Biochemist: The target is a winged helix-turn-helix transcriptional regulator: MIDVMGQDKLTEKIIKLLREDPGQSVKELARKLGVNRIFLSGYLKALESQGYIRSKQIGPARVYFNSDRGRGRT

The starting nanobody, numbered sequentially along its chain, is: EVQLVESGGGVVQPGGSLRLSCAASGFSISNKVLYWYRQAAGIERELIASIPFYGNTEYVDSVKGRFTISRDNSENTMYLQMNSLRAEDTGLYYCAALDVNRRLGRAWPYWGQGTLVTVSS

Here is the predicted structure of the unmutated complex.
Amino acid sequence: MIDVMGQDKLTEKIIKLLREDPGQSVKELARKLGVNRIFLSGYLKALESQGYIRSKQIGPARVYFNSDRGRGRT
Amino acid sequence: EVQLVESGGGVVQPGGSLRLSCAASGFSISNKVLYWYRQAAGIERELIASIPFYGNTEYVDSVKGRFTISRDNSENTMYLQMNSLRAEDTGLYYCAALDVNRRLGRAWPYWGQGTLVTVSS
């Protein structure tokens, strides 16, 4: 019924995607994850505020990277 | 006990306005990303607006310019100001709060019961 049903592993998937291809936009991540872009934008802000990912403005696009905290296993 | 309660729905003429409230109890909204969803007959529930705890509000195209999401952290309440209402806006409106688990990124959406908005001439 609702997109939120897939949220249990969403952070794990985000970290994996950013490990495989750093510097993705919210649009690219939302497409790959099959989730609503606006929902994911809020999710990414939450992760960034907790230190798991970071972002950078490159021209008109904001792109995301894992942080050391998000990689926790290194 | 964690609870979200929507209010402010009702019957309104096309072109009219309504203000919905979403009062939270049992947790603080100050560090949550908040959302409004709606569900009309024959349509899947759709996200229409978001307000993160920092950064910009966002809206789907169908409501942009007509709806305004806002929050009052001191009242632990989120709002949706709906202007220039149309028949297509008729539906059950839900608020949701996103709680993201720091370690594994689990998201626990809290949902309200919904408030009905009817736009009829």
């Amino acid at each position: 019924m609702i997109d939120v049903m897939g949220q249990d592993k969403l952070t794990e998937k985000i970290i994996k995607l950013l490990r495989e291809d750093p510097g993705q936009s919210v649009k690219e991540l939302a497409r790959k994850l099959g989730v609503n872009r606006i929902f994911l934008s809020g999710y990414l802000k939450a992760l960034e505020s907790q230190g798991y990912i970071r972002s950078k403005q490159i021209g008109p696009a904001r792109v995301y990277f894992n942080s050391d905290r998000g990689r926790g296993r290194t | 006990e964690v609870q979200l309660v929507e209010s402010g729905g009702g019957v309104v003429q096309p072109g009219g306005s309504l203000r919905l409230s979403c009062a939270a109890s049992g947790f603080s909204i100050s560090n949550k990303v908040l959302y409004w969803y709606r569900q009309a007959a024959g349509i899947e529930r759709e996200l229409i607006a978001s307000i993160p705890f920092y950064g910009n509000t966002e809206y789907v195209d169908s409501v942009k310019g007509r709806f305004t999401i806002s929050r009052d952290n001191s009242e632990n309440t989120m709002y949706l100001q709906m202007n220039s209402l149309r028949a297509e806006d008729t539906g059950l409106y839900y608020c949701a709060a996103l709680d993201v688990n720091r370690r594994l990124g689990r998201a626990w959406p809290y949902w309200g019961q919904g408030t009905l908005v009817t736009v009829s001439s």

Structural biologist: All structures and outcomes here are computed predictions, with no binding measurements behind them.

Biochemist: The binder's A107, in CDR3, rests against target Y43. Does A107I tend to improve or spoil binding?

Structural biologist: It tends to improve predicted binding, and this variant becomes the current lead. Isoleucine keeps the Y43 contact, and its larger side chain probably buries more of the ring.

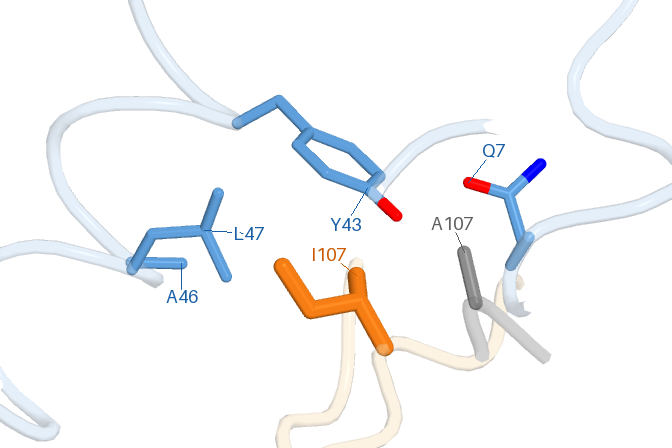
A107I near target Y43, A46 and L47, with the old side chain gray, the new one orange and target residues blue. Dashes in these pictures mark polar contacts in a single prediction; only those that persist from model to model count as bonds in the text.

Biochemist: In CDR3, V100 touches target A46 and Q50, while I107 meets Y43. Does V100P with I107L strengthen binding?

Structural biologist: No, predicted binding gets weaker. P100 keeps A46 and makes a backbone hydrogen bond to Q50, and L107 reaches target Y43, A46 and L47, but binder P109 loses target V4. The loop may be distorted, though neither substitution can be singled out.

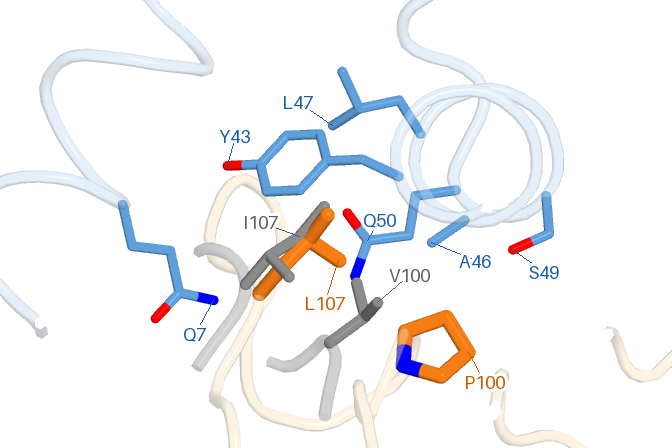
V100P and I107L near target Y43, A46, L47 and Q50.

Biochemist: Y35 in CDR1 lies against target F39 and hydrogen-bonds to its backbone. The backbone of R102 in CDR3 bonds to target Y52. Would Y35R with R102K bind weaker or stronger than the current lead?

Structural biologist: Far weaker, most likely, as no reliable binding arrangement is predicted. Putting a charge in place of the ring beside F39 is a plausible cause, but R102K may contribute.

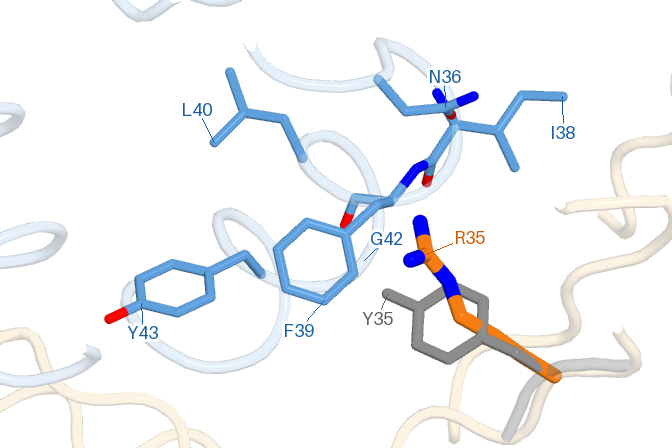
Y35R overlaid on the lead's pose, near target I38, F39 and Y43.

Biochemist: Also in CDR1, V33 covers target G42, close to where Y35 holds F39. How does V33Q with Y35Q look for binding?

Structural biologist: Very poor; modelled binding deteriorates sharply, and the binder's placement becomes uncertain. Two polar amides probably suit this nonpolar stretch of helix badly.

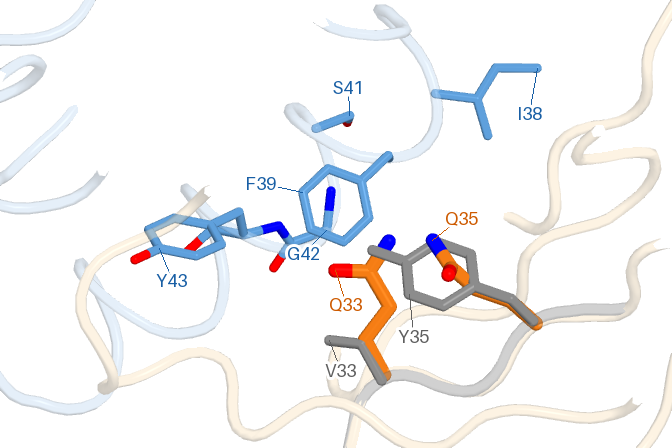
V33Q and Y35Q overlaid on the lead's pose, near target F39 and G42.

Biochemist: In CDR2, Y54 lies along target K45 and hydrogen-bonds to E48, while Y59 grazes target I38. Does Y54V with Y59R reduce affinity?

Structural biologist: Yes, it greatly reduces predicted affinity, leaving no dependable complex. Valine lacks tyrosine's reach and hydroxyl, which may matter, although the arginine's effect cannot be separated.

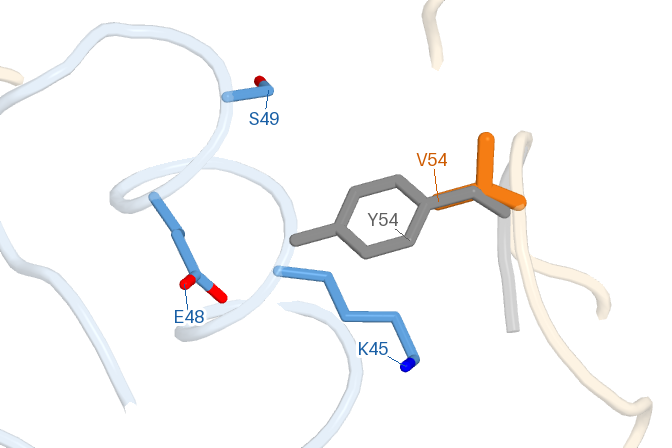
Y54V near target K45, E48 and S49.

Biochemist: F53 in CDR2 sits against target A46 and S49. Is F53V enhancing, neutral or detrimental for affinity?

Structural biologist: Strongly detrimental in the prediction, with no settled docking position. Those small target residues probably leave room that a ring fills and valine cannot.

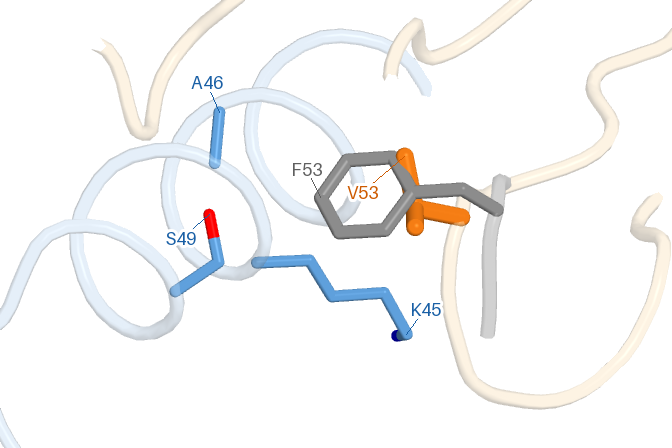
F53V overlaid on the lead's pose, near target A46 and S49.

Biochemist: L98 in CDR3 contacts target F39 and Y43. Does L98W tend to improve or spoil binding?

Structural biologist: It is predicted to spoil it badly, and the binder has no convincing fit. Tryptophan is probably too bulky for the space beside those two rings.

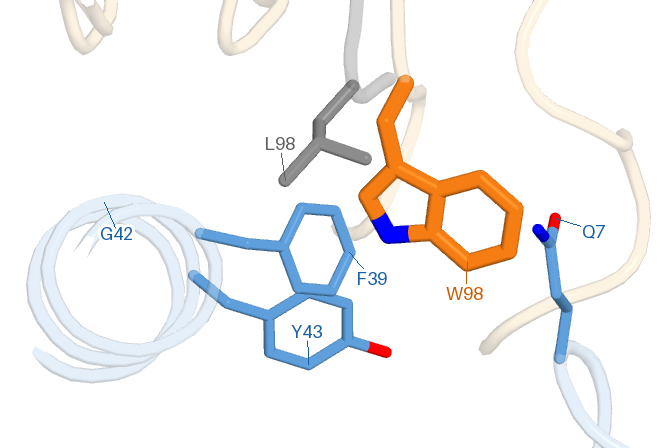
L98W near target F39, G42 and Y43.

Biochemist: Back at binder Y54, which meets target K45 and E48, does Y54I alone strengthen binding?

Structural biologist: No, computed binding weakens. The binder shifts, and I54 finds no lasting contact. That suggests the tyrosine helps position CDR2, with its ring along the lysine and its hydroxyl at the glutamate.

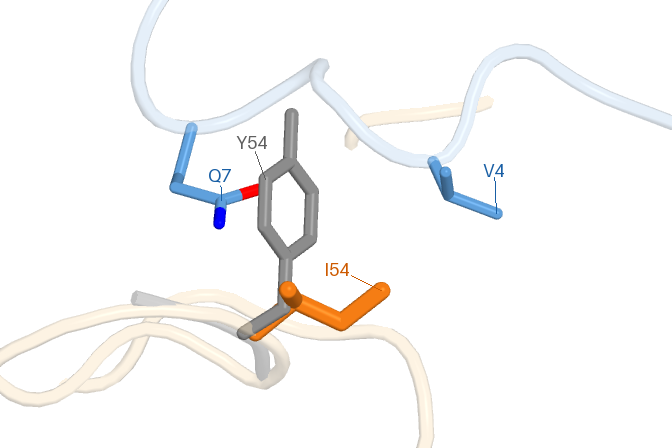
Y54I with target V4 and Q7, the lead overlaid on the variant's pose.

Biochemist: S50 in CDR2 only brushes target I38. Would S50G, together with Y54K at that K45 and E48 site, bind weaker or stronger than the current lead?

Structural biologist: Weaker, the prediction says. G50 still brushes I38, K54 hardly reaches K45, and binder P109 loses target V4. The E48 hydrogen bond is gone, and the two lysines may repel each other.

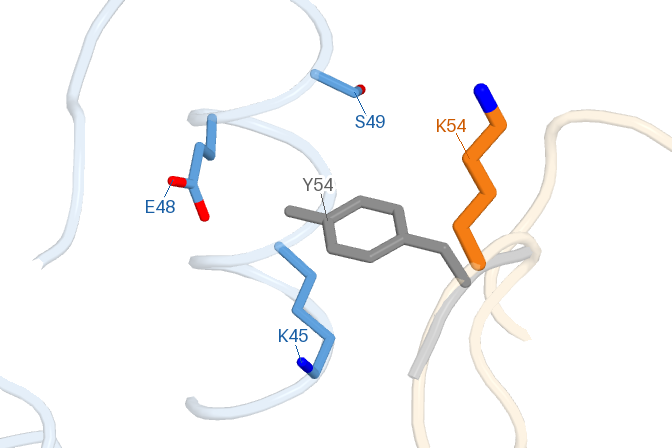
Y54K near target K45, E48 and S49.

Biochemist: Given that light contact between binder S50 and target I38, how does S50I look?

Structural biologist: Very poor; expected binding falls steeply, with no trustworthy placement. A bulkier, branched side chain may crowd the helix even though serine scarcely touches it.

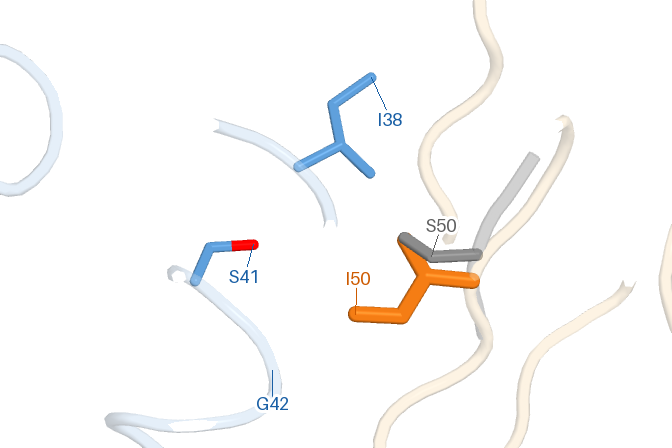
S50I near target I38, S41 and G42.

Biochemist: Binder Y35 both touches and hydrogen-bonds to target F39. Does Y35I alone reduce affinity?

Structural biologist: Yes, predicted affinity drops greatly, and no clear binding mode remains. Hydrophobicity alone seems insufficient here, so the ring's shape, its hydroxyl or both probably matter.

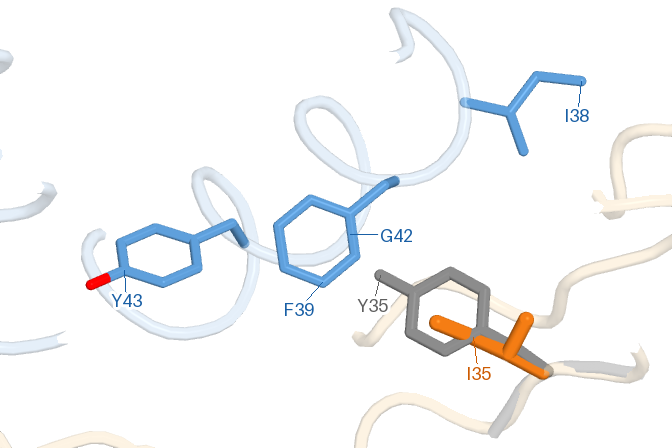
Y35I overlaid on the lead's pose, near target F39 and G42.

Biochemist: In CDR3, L104 skims target Y52 and P109 touches target V4. Is L104Q with P109I enhancing, neutral or detrimental?

Structural biologist: Enhancing, by prediction, so both join A107I in the current lead. Q104 has no stable contact, while I109 meets target F39 and pairs backbone to backbone with D3. Binder W108 and Y110 gain target V4 and I2 respectively, and binder W111 forms a backbone hydrogen bond with target M1. Replacing proline frees a backbone NH, which may help the target's N-terminus lie alongside, though L104Q could share the credit.

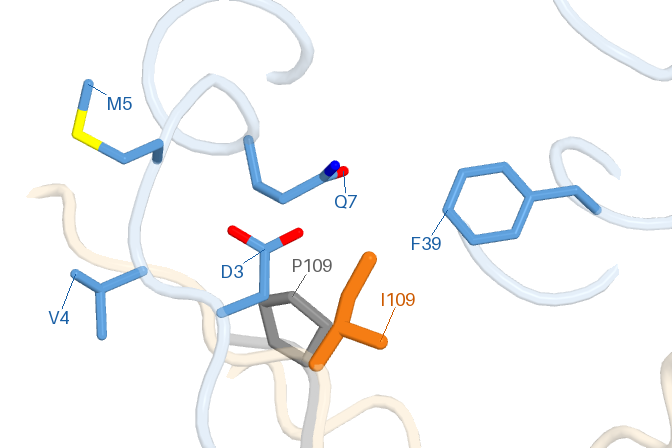
P109I near target D3, V4 and F39.

Biochemist: Binder V100 now touches target A46, and binder R102 sits near the like charge of target R73. Does V100S with R102D tend to improve or spoil binding?

Structural biologist: It spoils modelled binding severely, leaving the complex poorly defined. Aspartate might seem a better neighbor for R73, but losing valine's nonpolar contact or arginine's reach may outweigh that.

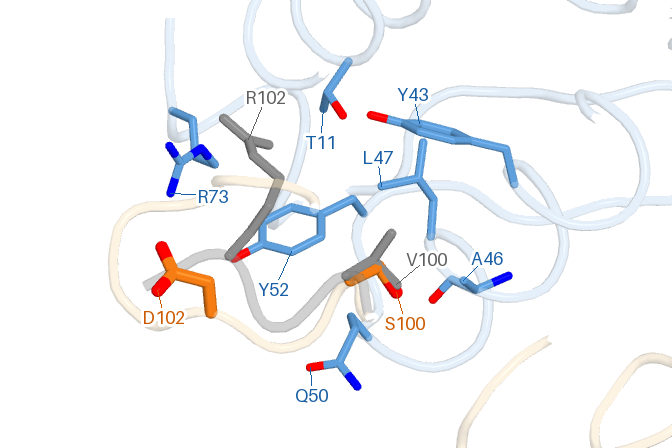
V100S and R102D overlaid on the lead's pose, near target A46, Y52 and R73.

Biochemist: W108 in CDR3 leans on target I2 and V4. Does W108T strengthen binding?

Structural biologist: Yes, it strengthens predicted binding and is kept in the current lead. T108 itself has no persistent contact, and binder Y110 and W111 release target I2 and M1. Instead, framework Y37 and R45 meet M1, and binder V100 gains target Y52. Removing the bulky ring may let the N-terminus settle differently, but the contacts don't clearly explain the gain.

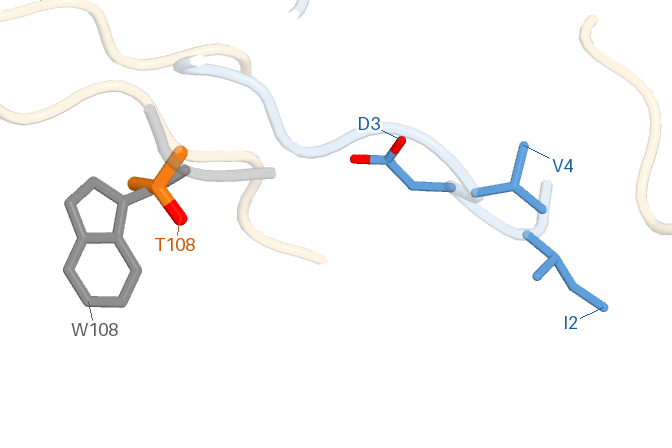
W108T near target I2, D3 and V4.

Biochemist: Binder I107 now touches target Q7, T11 and Y43, and binder Y35 still holds F39. Would Y35L with I107N bind weaker or stronger than the current lead?

Structural biologist: Far weaker is the prediction, with no credible docking. Leucine cannot supply tyrosine's hydrogen bond, and asparagine puts a polar group against Y43; either could be responsible.

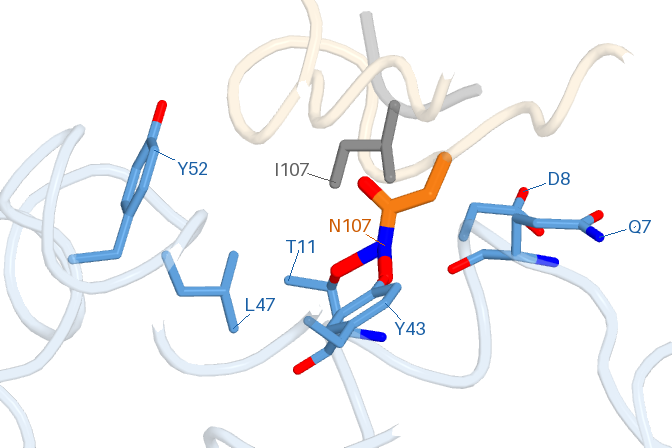
I107N near target Q7, T11 and Y43.

Biochemist: Binder L98 touches target Y43. Binder V100 contacts target A46, Q50 and Y52, with a backbone hydrogen bond to Q50. How does L98N with V100Q look?

Structural biologist: Very poor; computed binding deteriorates greatly. The binder sits differently, with N98 against target D8 and Q100 just reaching D8 and K9. The amides probably cannot hold the nonpolar patch that anchors CDR3.

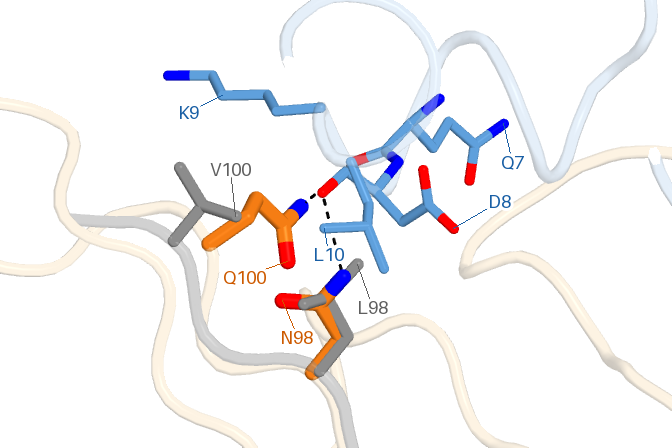
L98N and V100Q near target D8 and K9, the lead overlaid on the variant's pose.

Biochemist: Which design is best overall?

Structural biologist: The one carrying L104Q, A107I, W108T and P109I, predicted to bind far better than the start, with a confidently modelled interface: EVQLVESGGGVVQPGGSLRLSCAASGFSISNKVLYWYRQAAGIERELIASIPFYGNTEYVDSVKGRFTISRDNSENTMYLQMNSLRAEDTGLYYCAALDVNRRQGRITIYWGQGTLVTVSS

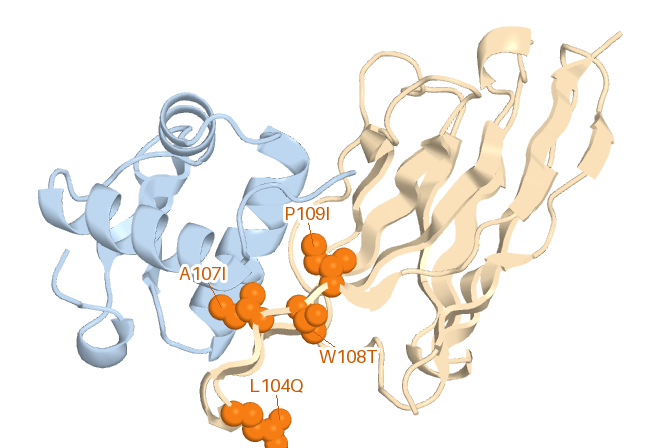
The final complex, with the target pale blue, the binder pale orange and side chains that differ from the start as orange spheres.

Biochemist: What does this target want from a binder?

Structural biologist: The predictions favor aromatic side chains along the target helix spanning R37 to Q50: binder Y35 at F39, F53 over A46 and S49, and Y54 at K45 and E48, with both tyrosines making hydrogen bonds. Binder V33 covers target G42, and binder E58, never varied, forms a salt bridge with R37.

In CDR3, they favor medium-sized aliphatic residues: L98 and I107 around target Y43, V100 by target A46 and Y52, and I109 at target F39, alongside threonine rather than tryptophan at 108. They argue against replacing the three aromatics, adding bulk at binder positions 50 or 98, and, judging from paired substitutions only, putting polar residues at 33, 98, 100 or 107.